# Substitutions in a minibinder against a growth arrest-specific protein 6-like target

A loop tyrosine, lying between a leucine and a tryptophan, was the most distinctive residue of the site. It belonged to the growth arrest-specific protein 6-like protein of Orectolobiformes, the carpet sharks, of which the sequence below may be a single domain.

Target sequence: MAAFRSRDLVNESESQTGWGLTFEATIRPKKHSGLVMALLTSEYNPMVKLDFSLQDRHEHFRLDLGMNTVIEMAGPDRLCDGQQVIVRVSETEVRLQVGDQEARHAVDAGDFAVLKTAWFSRTSVLCLGGLPGVEKLGYSWFLYSGCMQDIRLQGEEVDFNLAWYKHDAISSHSCPASAPL

The starting design was a helical minibinder of 73 residues: GSEFRPNAKQLKLFIVLAFEKGFTKEQILEALANYFKDVPDPELYKKAVRMVEKIDENGATPEFLKKFIYSAN

Co-folded model of the target and the binder:
Amino acid sequence: MAAFRSRDLVNESESQTGWGLTFEATIRPKKHSGLVMALLTSEYNPMVKLDFSLQDRHEHFRLDLGMNTVIEMAGPDRLCDGQQVIVRVSETEVRLQVGDQEARHAVDAGDFAVLKTAWFSRTSVLCLGGLPGVEKLGYSWFLYSGCMQDIRLQGEEVDFNLAWYKHDAISSHSCPASAPL
Amino acid sequence: GSEFRPNAKQLKLFIVLAFEKGFTKEQILEALANYFKDVPDPELYKKAVRMVEKIDENGATPEFLKKFIYSAN
């Protein structure tokens, strides 16, 4: 699990005109559940949250965008083999892709406005694989186990040296699943 | 290791997500009690317990949980 302040990840010249959010990663989970990513306000309110869990013996992904926008989608077969995750939020649409599975949903204008405002306030927090400080409360279903690599936010690779918090359960650069064939 | 400890806002998020995933009031209270057994912060513990009780009293429905997490503190 790792956490990052958005001000350490933001391009300071980023335009507000036509703005949207893009998150990308390659995931290779060792469990059937976990948090992939969350973008939180400074008050730890989730603006974007992507997690997965078993439902009817198959992994299902849930994307929450604010209060009113939810995507639920069956994941691809063989999550453990490595799958590309793409989250793309525009003013009108949220799109979730996990491997060969894709879903789209209309965006609630209020939810988008909250996300955009929080992003440009430079106070938001990106969390990968879990939530800082609460992993010790014993609920392992929310903790991601395995590798994440090629992690990008707004097109920029996330540098783990910028994390203000790390937990040993996740590594971005020593993942066995990321070794080239 | 990190010695990071959750604040009230992080515990609120934890409690909401635990209810969302179907954990009972008793399971959540047990997790909090076990954590705070070795963490000397009685005011934070009381606040976390009150949040669990408030959600339980109102019902841990998806609608209430979303309202609770996004409400002003």

All structures and binding outcomes here came from computation, not from experiment. Each mutant carried two binder substitutions and was compared with the template, the best design up to that point.

## Helix 1 and its neighbours

Leu13Ile with Ile69Asn was predicted to make the binder hold the target less well. Binder Leu13 had rested against target Leu40, Pro46 and Leu131, whereas isoleucine met only Tyr44. Asn69 merely grazed the region of target Pro46, where Ile69 had packed. Either loss of nonpolar contact could have been responsible, and the starting design remained the template.

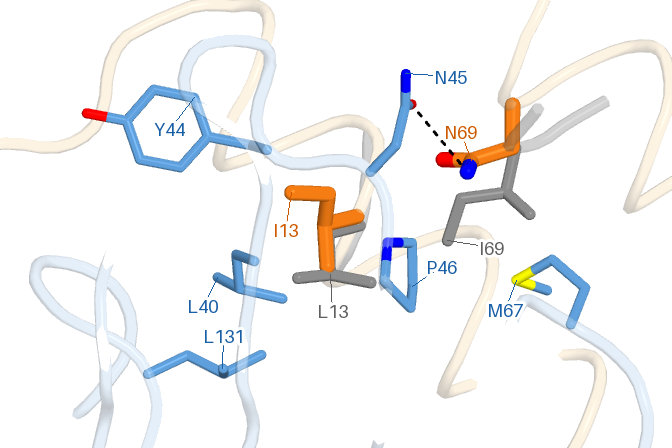
Leu13Ile and Ile69Asn near target Leu40, Tyr44, Pro46 and Leu131, with old side chains gray, new ones orange and target residues blue. Dashes in these pictures mark polar contacts in a single prediction; only those that persist from model to model count as bonds in the text.

With Leu13His and Leu32Tyr, the target was expected to be held far more weakly. The mutant could not be placed reliably, so its contacts were unknown. A polar ring may have suited the hydrophobic site of Leu13 poorly, or tyrosine may have crowded helix 2, where Leu32 had only brushed target Leu137.

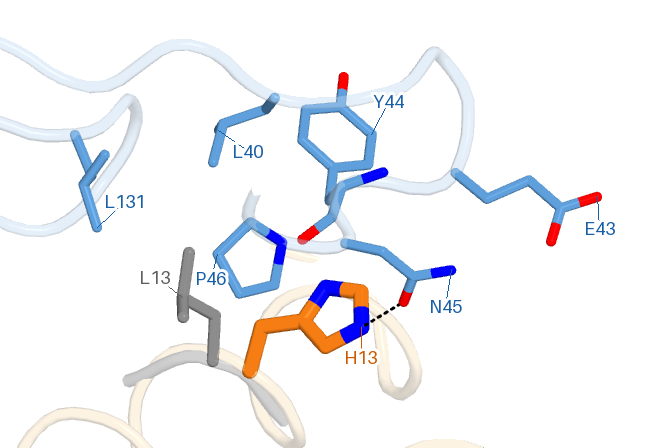
Leu13His beside target Leu40, Pro46 and Leu131.

The computed binding call for Phe4Ile with Ile69Tyr was essentially no change. Ile4, in the binder's N-terminal loop, kept the packing on target Pro132, Gly133, Trp164 and Tyr165 but lost a backbone hydrogen bond to Lys136. Tyr69 added contacts with target Asn45 and Met67 and a hydrogen bond to the Tyr44 backbone. Gains and losses may have cancelled, and neither substitution was kept.

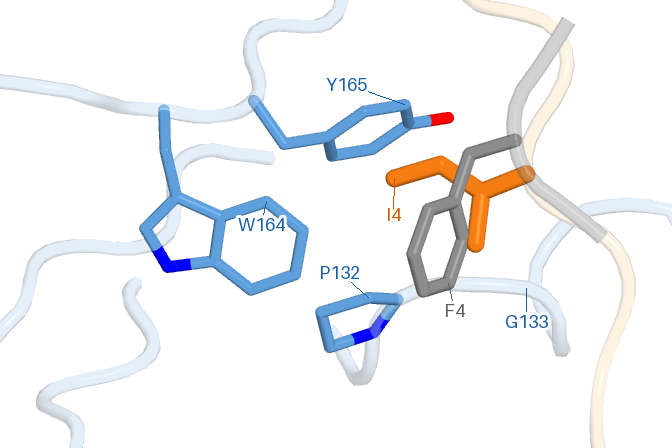
Phe4Ile beside target Pro132, Gly133, Trp164 and Tyr165.

For the Leu17Val and Lys66Glu mutant, expected binding was far weaker than the template's. No dependable bound arrangement emerged. The shorter valine may have fallen short of target Lys49 and Phe142, which Leu17 had reached. Glutamate, meanwhile, put a negative charge where Lys66 had formed a salt bridge with target Asp64.

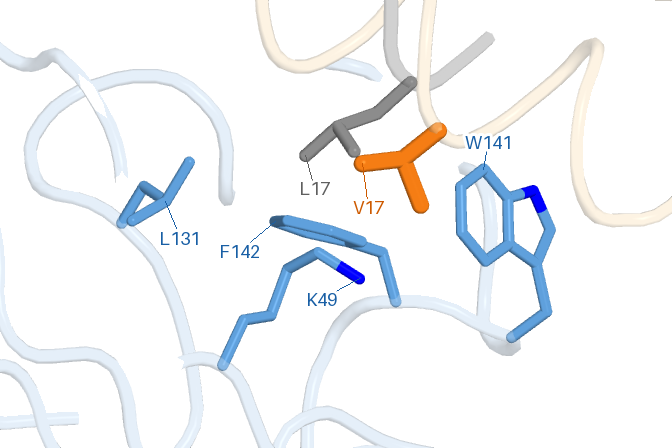
Leu17Val beside target Lys49 and Phe142.

In short, Phe4Tyr with Glu20Gln gave better predicted binding. Tyr4 stayed on target Gly133, Trp164 and Tyr165, while Gln20 gave up the salt bridge of Glu20 with target Arg62. Binder Glu3 gained a salt bridge with target Lys136, which may have helped, although the contacts did not clearly account for the improvement. This mutant became the template.

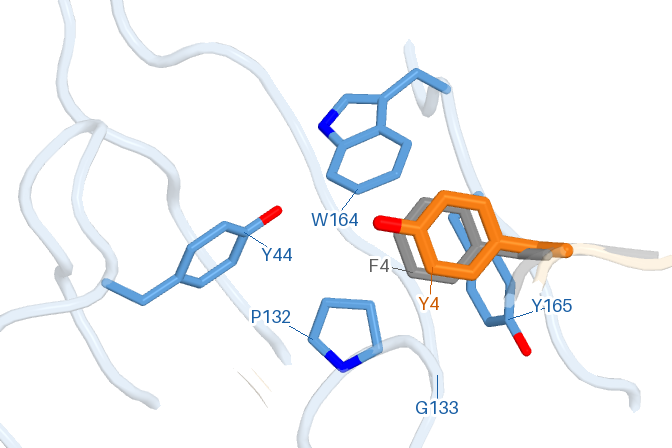
Phe4Tyr beside target Gly133, Trp164 and Tyr165.

Gln10Thr with Leu11Phe left modelled binding about the same. Thr10 still lay against target Tyr44 but lacked the hydrogen bond of Gln10 to the Pro132 backbone. The larger Phe11 packed on target Leu137, which leucine had hardly reached, possibly offsetting that loss. The template was retained.

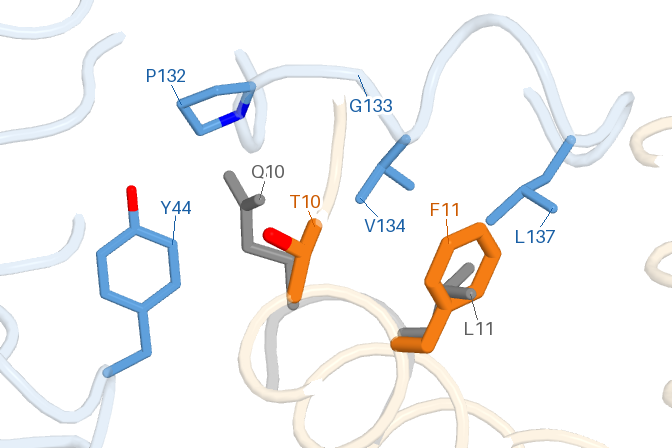
Gln10Thr and Leu11Phe near target Tyr44, Pro132 and Leu137.

## The polar rim and helix 4

With Lys21Asn and Ala31His, the target was predicted to be held more weakly. Lys21, on helix 1, had paired with target Asp51 and hydrogen-bonded to Ser53, albeit close to the like-charged Arg62. Asn21 exchanged these for a hydrogen bond to Arg62 and stayed on Trp141. His31 bonded to the target Leu137 backbone and met Tyr139, but the new contacts apparently did not make up for those lost.

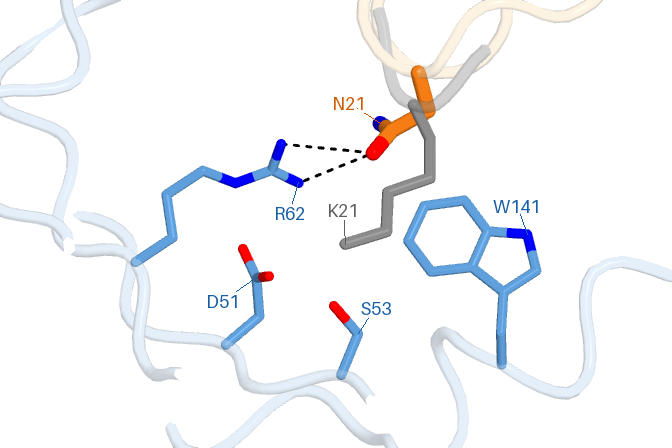
Lys21Asn beside target Asp51, Ser53, Arg62 and Trp141.

The computed call for Gln27Met with Lys66Val was a loss. Position 27, on helix 2, only skimmed target Tyr139 before and after, and position 66, on helix 4, remained against target Met67. These contacts did not explain the result.

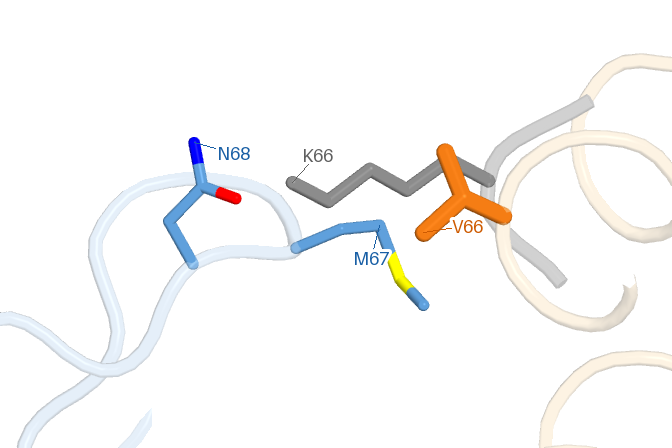
Lys66Val beside target Met67 and Asn68.

For the Gln10Phe and Tyr70Phe mutant, binding was expected to fall below the template's. Phe10 spread over target Tyr44, Pro132 and Trp164 without the hydrogen bond to Pro132, and Phe70 kept the tyrosine's contacts with target Asn45 and Met67. Because Thr10 had lost the same bond in a neutral mutant, the bulk at position 10 or the missing hydroxyl at position 70 may have mattered more.

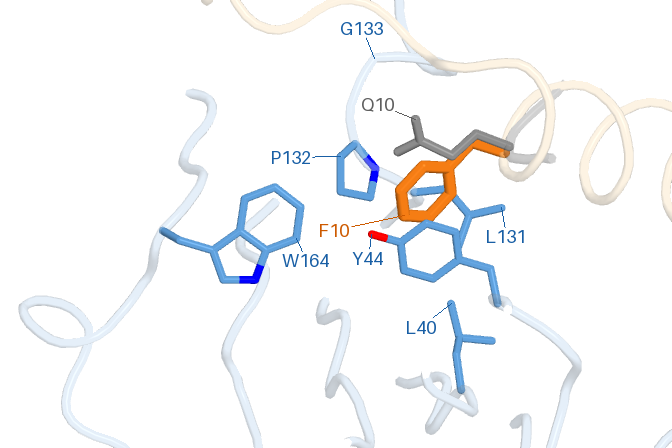
Gln10Phe beside target Tyr44, Pro132 and Trp164.

## The target surface from Pro132 to Trp141

Val16Phe with Tyr35Asp came out with much worse predicted binding. Phe16 made fuller contact with target Met67. On helix 2, Asp35 formed a salt bridge with target Lys136 and still touched Leu137, but removed the ring that had covered both. Binder Glu3 lost its own bridge to Lys136, and Leu13 left target Leu40. An exposed ion pair was perhaps a poor exchange for aromatic packing.

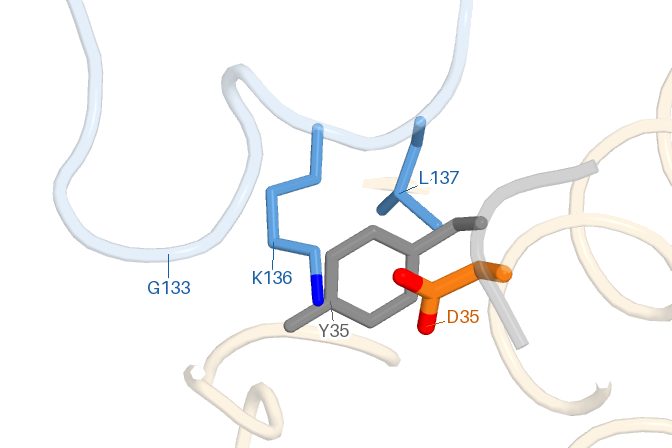
Tyr35Asp beside target Lys136 and Leu137.

Val16Glu with Phe23Ala made the binder far poorer in the prediction. Phe23, in the loop after helix 1, had packed on target Tyr139 and Trp141, and alanine made no lasting contact. Neither did Glu16, although Val16 had only grazed target Met67. Uncovering the two target rings was the likelier cause, but the effects were not separated.

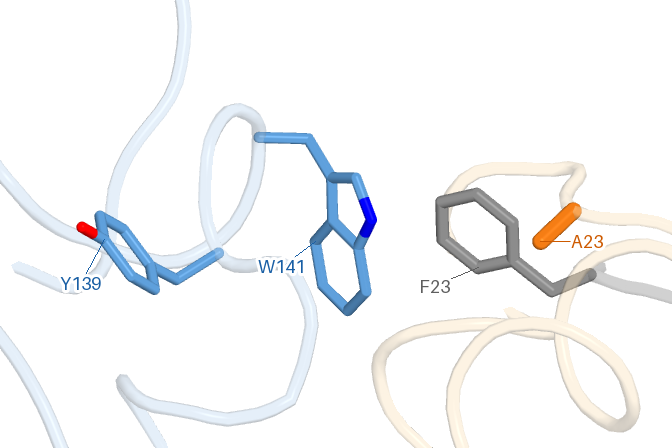
Phe23Ala beside target Tyr139 and Trp141.

With Pro6Asn and Ala31Gln, the target was expected to be held about equally tightly. Asn6 abandoned the proline's contacts with target Gly133 and Val134. Gln31 reached further than alanine, bonding to the target Gly138 backbone and touching Trp141. The two changes may have balanced, and neither was carried forward.

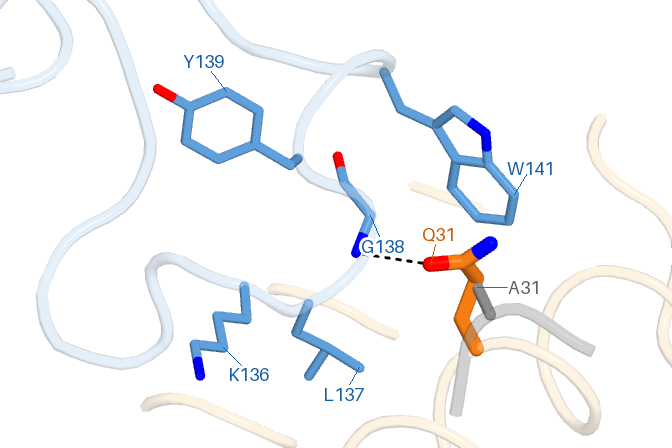
Ala31Gln beside target Gly138 and Trp141.

The computed call for Pro6Leu with Lys54Glu was a gain. Leu6 kept target Gly133 and exchanged Val134 for Leu137. Binder Phe14 gained contacts with target Leu131 and Gly133 and a backbone hydrogen bond to Tyr139, suggesting a closer nonpolar fit. Position 54, on helix 3, had no persistent target contact in either form, though an indirect effect of its charge remained possible. Both substitutions entered the template.

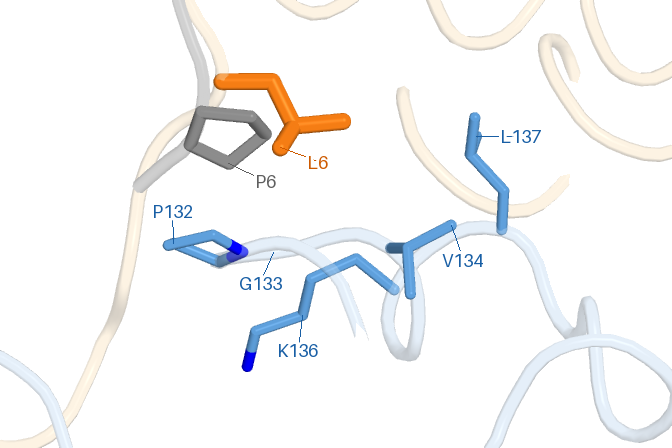
Pro6Leu beside target Gly133, Val134 and Leu137.

## The Pro46 patch and the Leu131 to Leu137 surface

For the Asn7Ser and Ile69Met mutant, expected binding was on par with the template's. Loop position 7 remained clear of the target. Met69 added target Pro46 to the isoleucine's contact with Met67, while binder Tyr4 slipped off target Pro132. The template was unchanged.

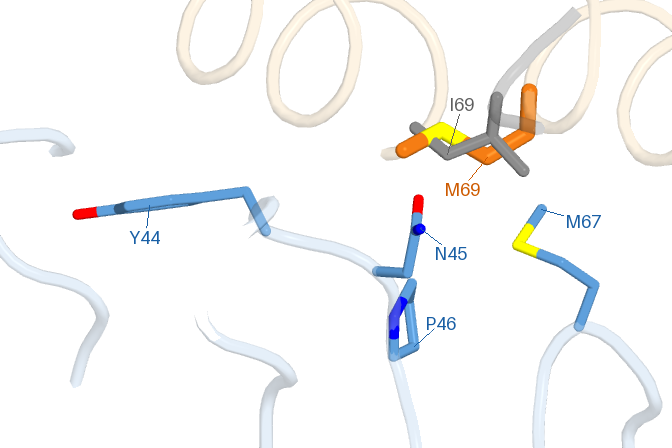
Ile69Met beside target Pro46 and Met67.

In brief, Phe14Arg with Ala18Leu was predicted to bind much worse. Phe14, in the middle of helix 1, had contacted target Leu131, Gly133, Val134, Leu137 and Tyr139. Arg14 kept the three aliphatic partners and bonded to the Pro132 backbone, but brought a charge into hydrophobic surroundings, which was probably costly. Leu18 lay on target Tyr139, as alanine had.

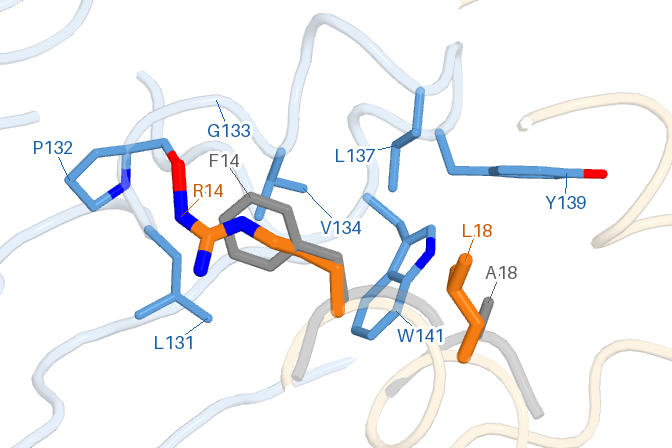
Phe14Arg and Ala18Leu near target Leu131, Val134, Leu137 and Tyr139.

Leu13Met with Ala31Tyr weakened modelled binding. Met13 kept target Leu131 and touched Tyr44, but lost Leu40 and Pro46, much as Ile13 had. Tyr31 added packing on target Gly138 and Tyr139, while binder Phe14 lost target Leu131. The recurring pattern suggested that position 13 needed the shape of leucine as well as its hydrophobicity.

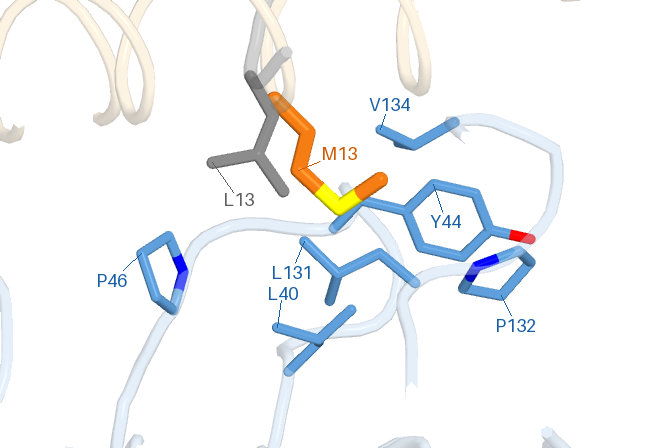
Leu13Met beside target Leu40, Tyr44, Pro46 and Leu131.

With Ala31Ser and Ile69Met, the target was predicted to be held more tightly. The small Ser31 hydrogen-bonded to the backbone of target Leu137, which alanine had only brushed, and Met69 lay across target Asn45, Pro46 and Met67. Met69 had earlier appeared in a neutral mutant, which pointed toward serine without isolating it. His31 had made the same bond in a weaker mutant, so the bond alone was no guarantee. This pair was adopted into the template.

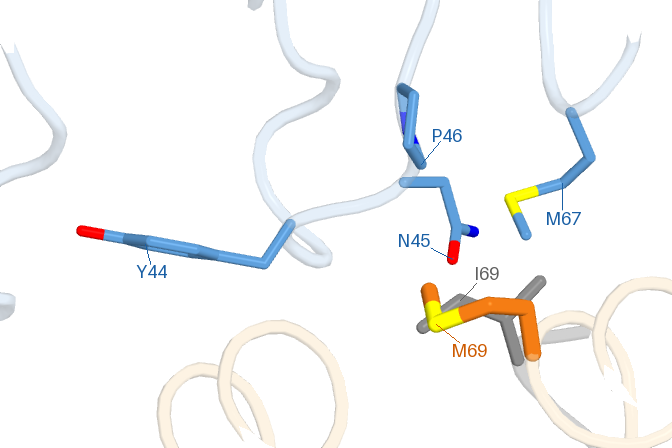
Ile69Met beside target Asn45, Pro46 and Met67.

The computed call for Leu6Lys with Phe14Tyr was a large loss. Lys6 left target Gly133 and Leu137 for Tyr44. Tyr14 retained target Val134 and Leu137 but lost Leu131 and Gly133, and binder Tyr4 came away from target Pro132, Gly133 and Tyr165. The added charge or the added hydroxyl may have unseated this end of the binder, and the template was kept.

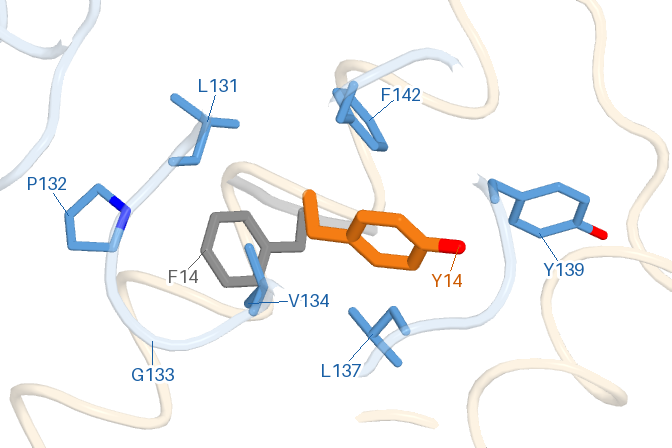
Phe14Tyr beside target Leu131, Gly133, Val134 and Leu137.

## The resulting interface

The best design carried Phe4Tyr, Pro6Leu, Glu20Gln, Ala31Ser, Lys54Glu and Ile69Met. It had a confidently modelled interface and was predicted to bind far better than the starting design.

Its sequence was: GSEYRLNAKQLKLFIVLAFQKGFTKEQILESLANYFKDVPDPELYKKAVRMVEEIDENGATPEFLKKFMYSAN

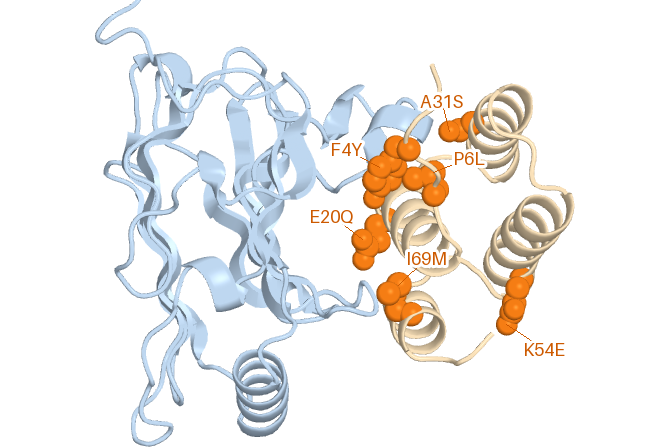
The final complex, with the target pale blue, the binder pale orange and side chains that differ from the start as orange spheres.

Since substitutions came in pairs, preferences at single positions remained inferences. The predictions favored a nonpolar face on helix 1, with Leu13 on target Leu40, Pro46 and Leu131, Phe14 on Leu131, Val134 and Leu137, and Leu17 on Phe142. Around it, they favored aromatic rings at binder positions 23 and 35, against target Trp141 and the Lys136 and Leu137 pair, and retention of Lys21, Lys66 and Tyr70.

At the edges, the predictions favored tyrosine at position 4 and leucine at position 6 near target Gly133, a small hydrogen-bond donor at position 31 facing the Leu137 backbone, and a flexible hydrophobic side chain at position 69 over Pro46 and Met67. They argued against reshaping Leu13, adding charge or polarity at position 14, shortening Leu17, and removing the rings at positions 23 and 35, even in exchange for a salt bridge.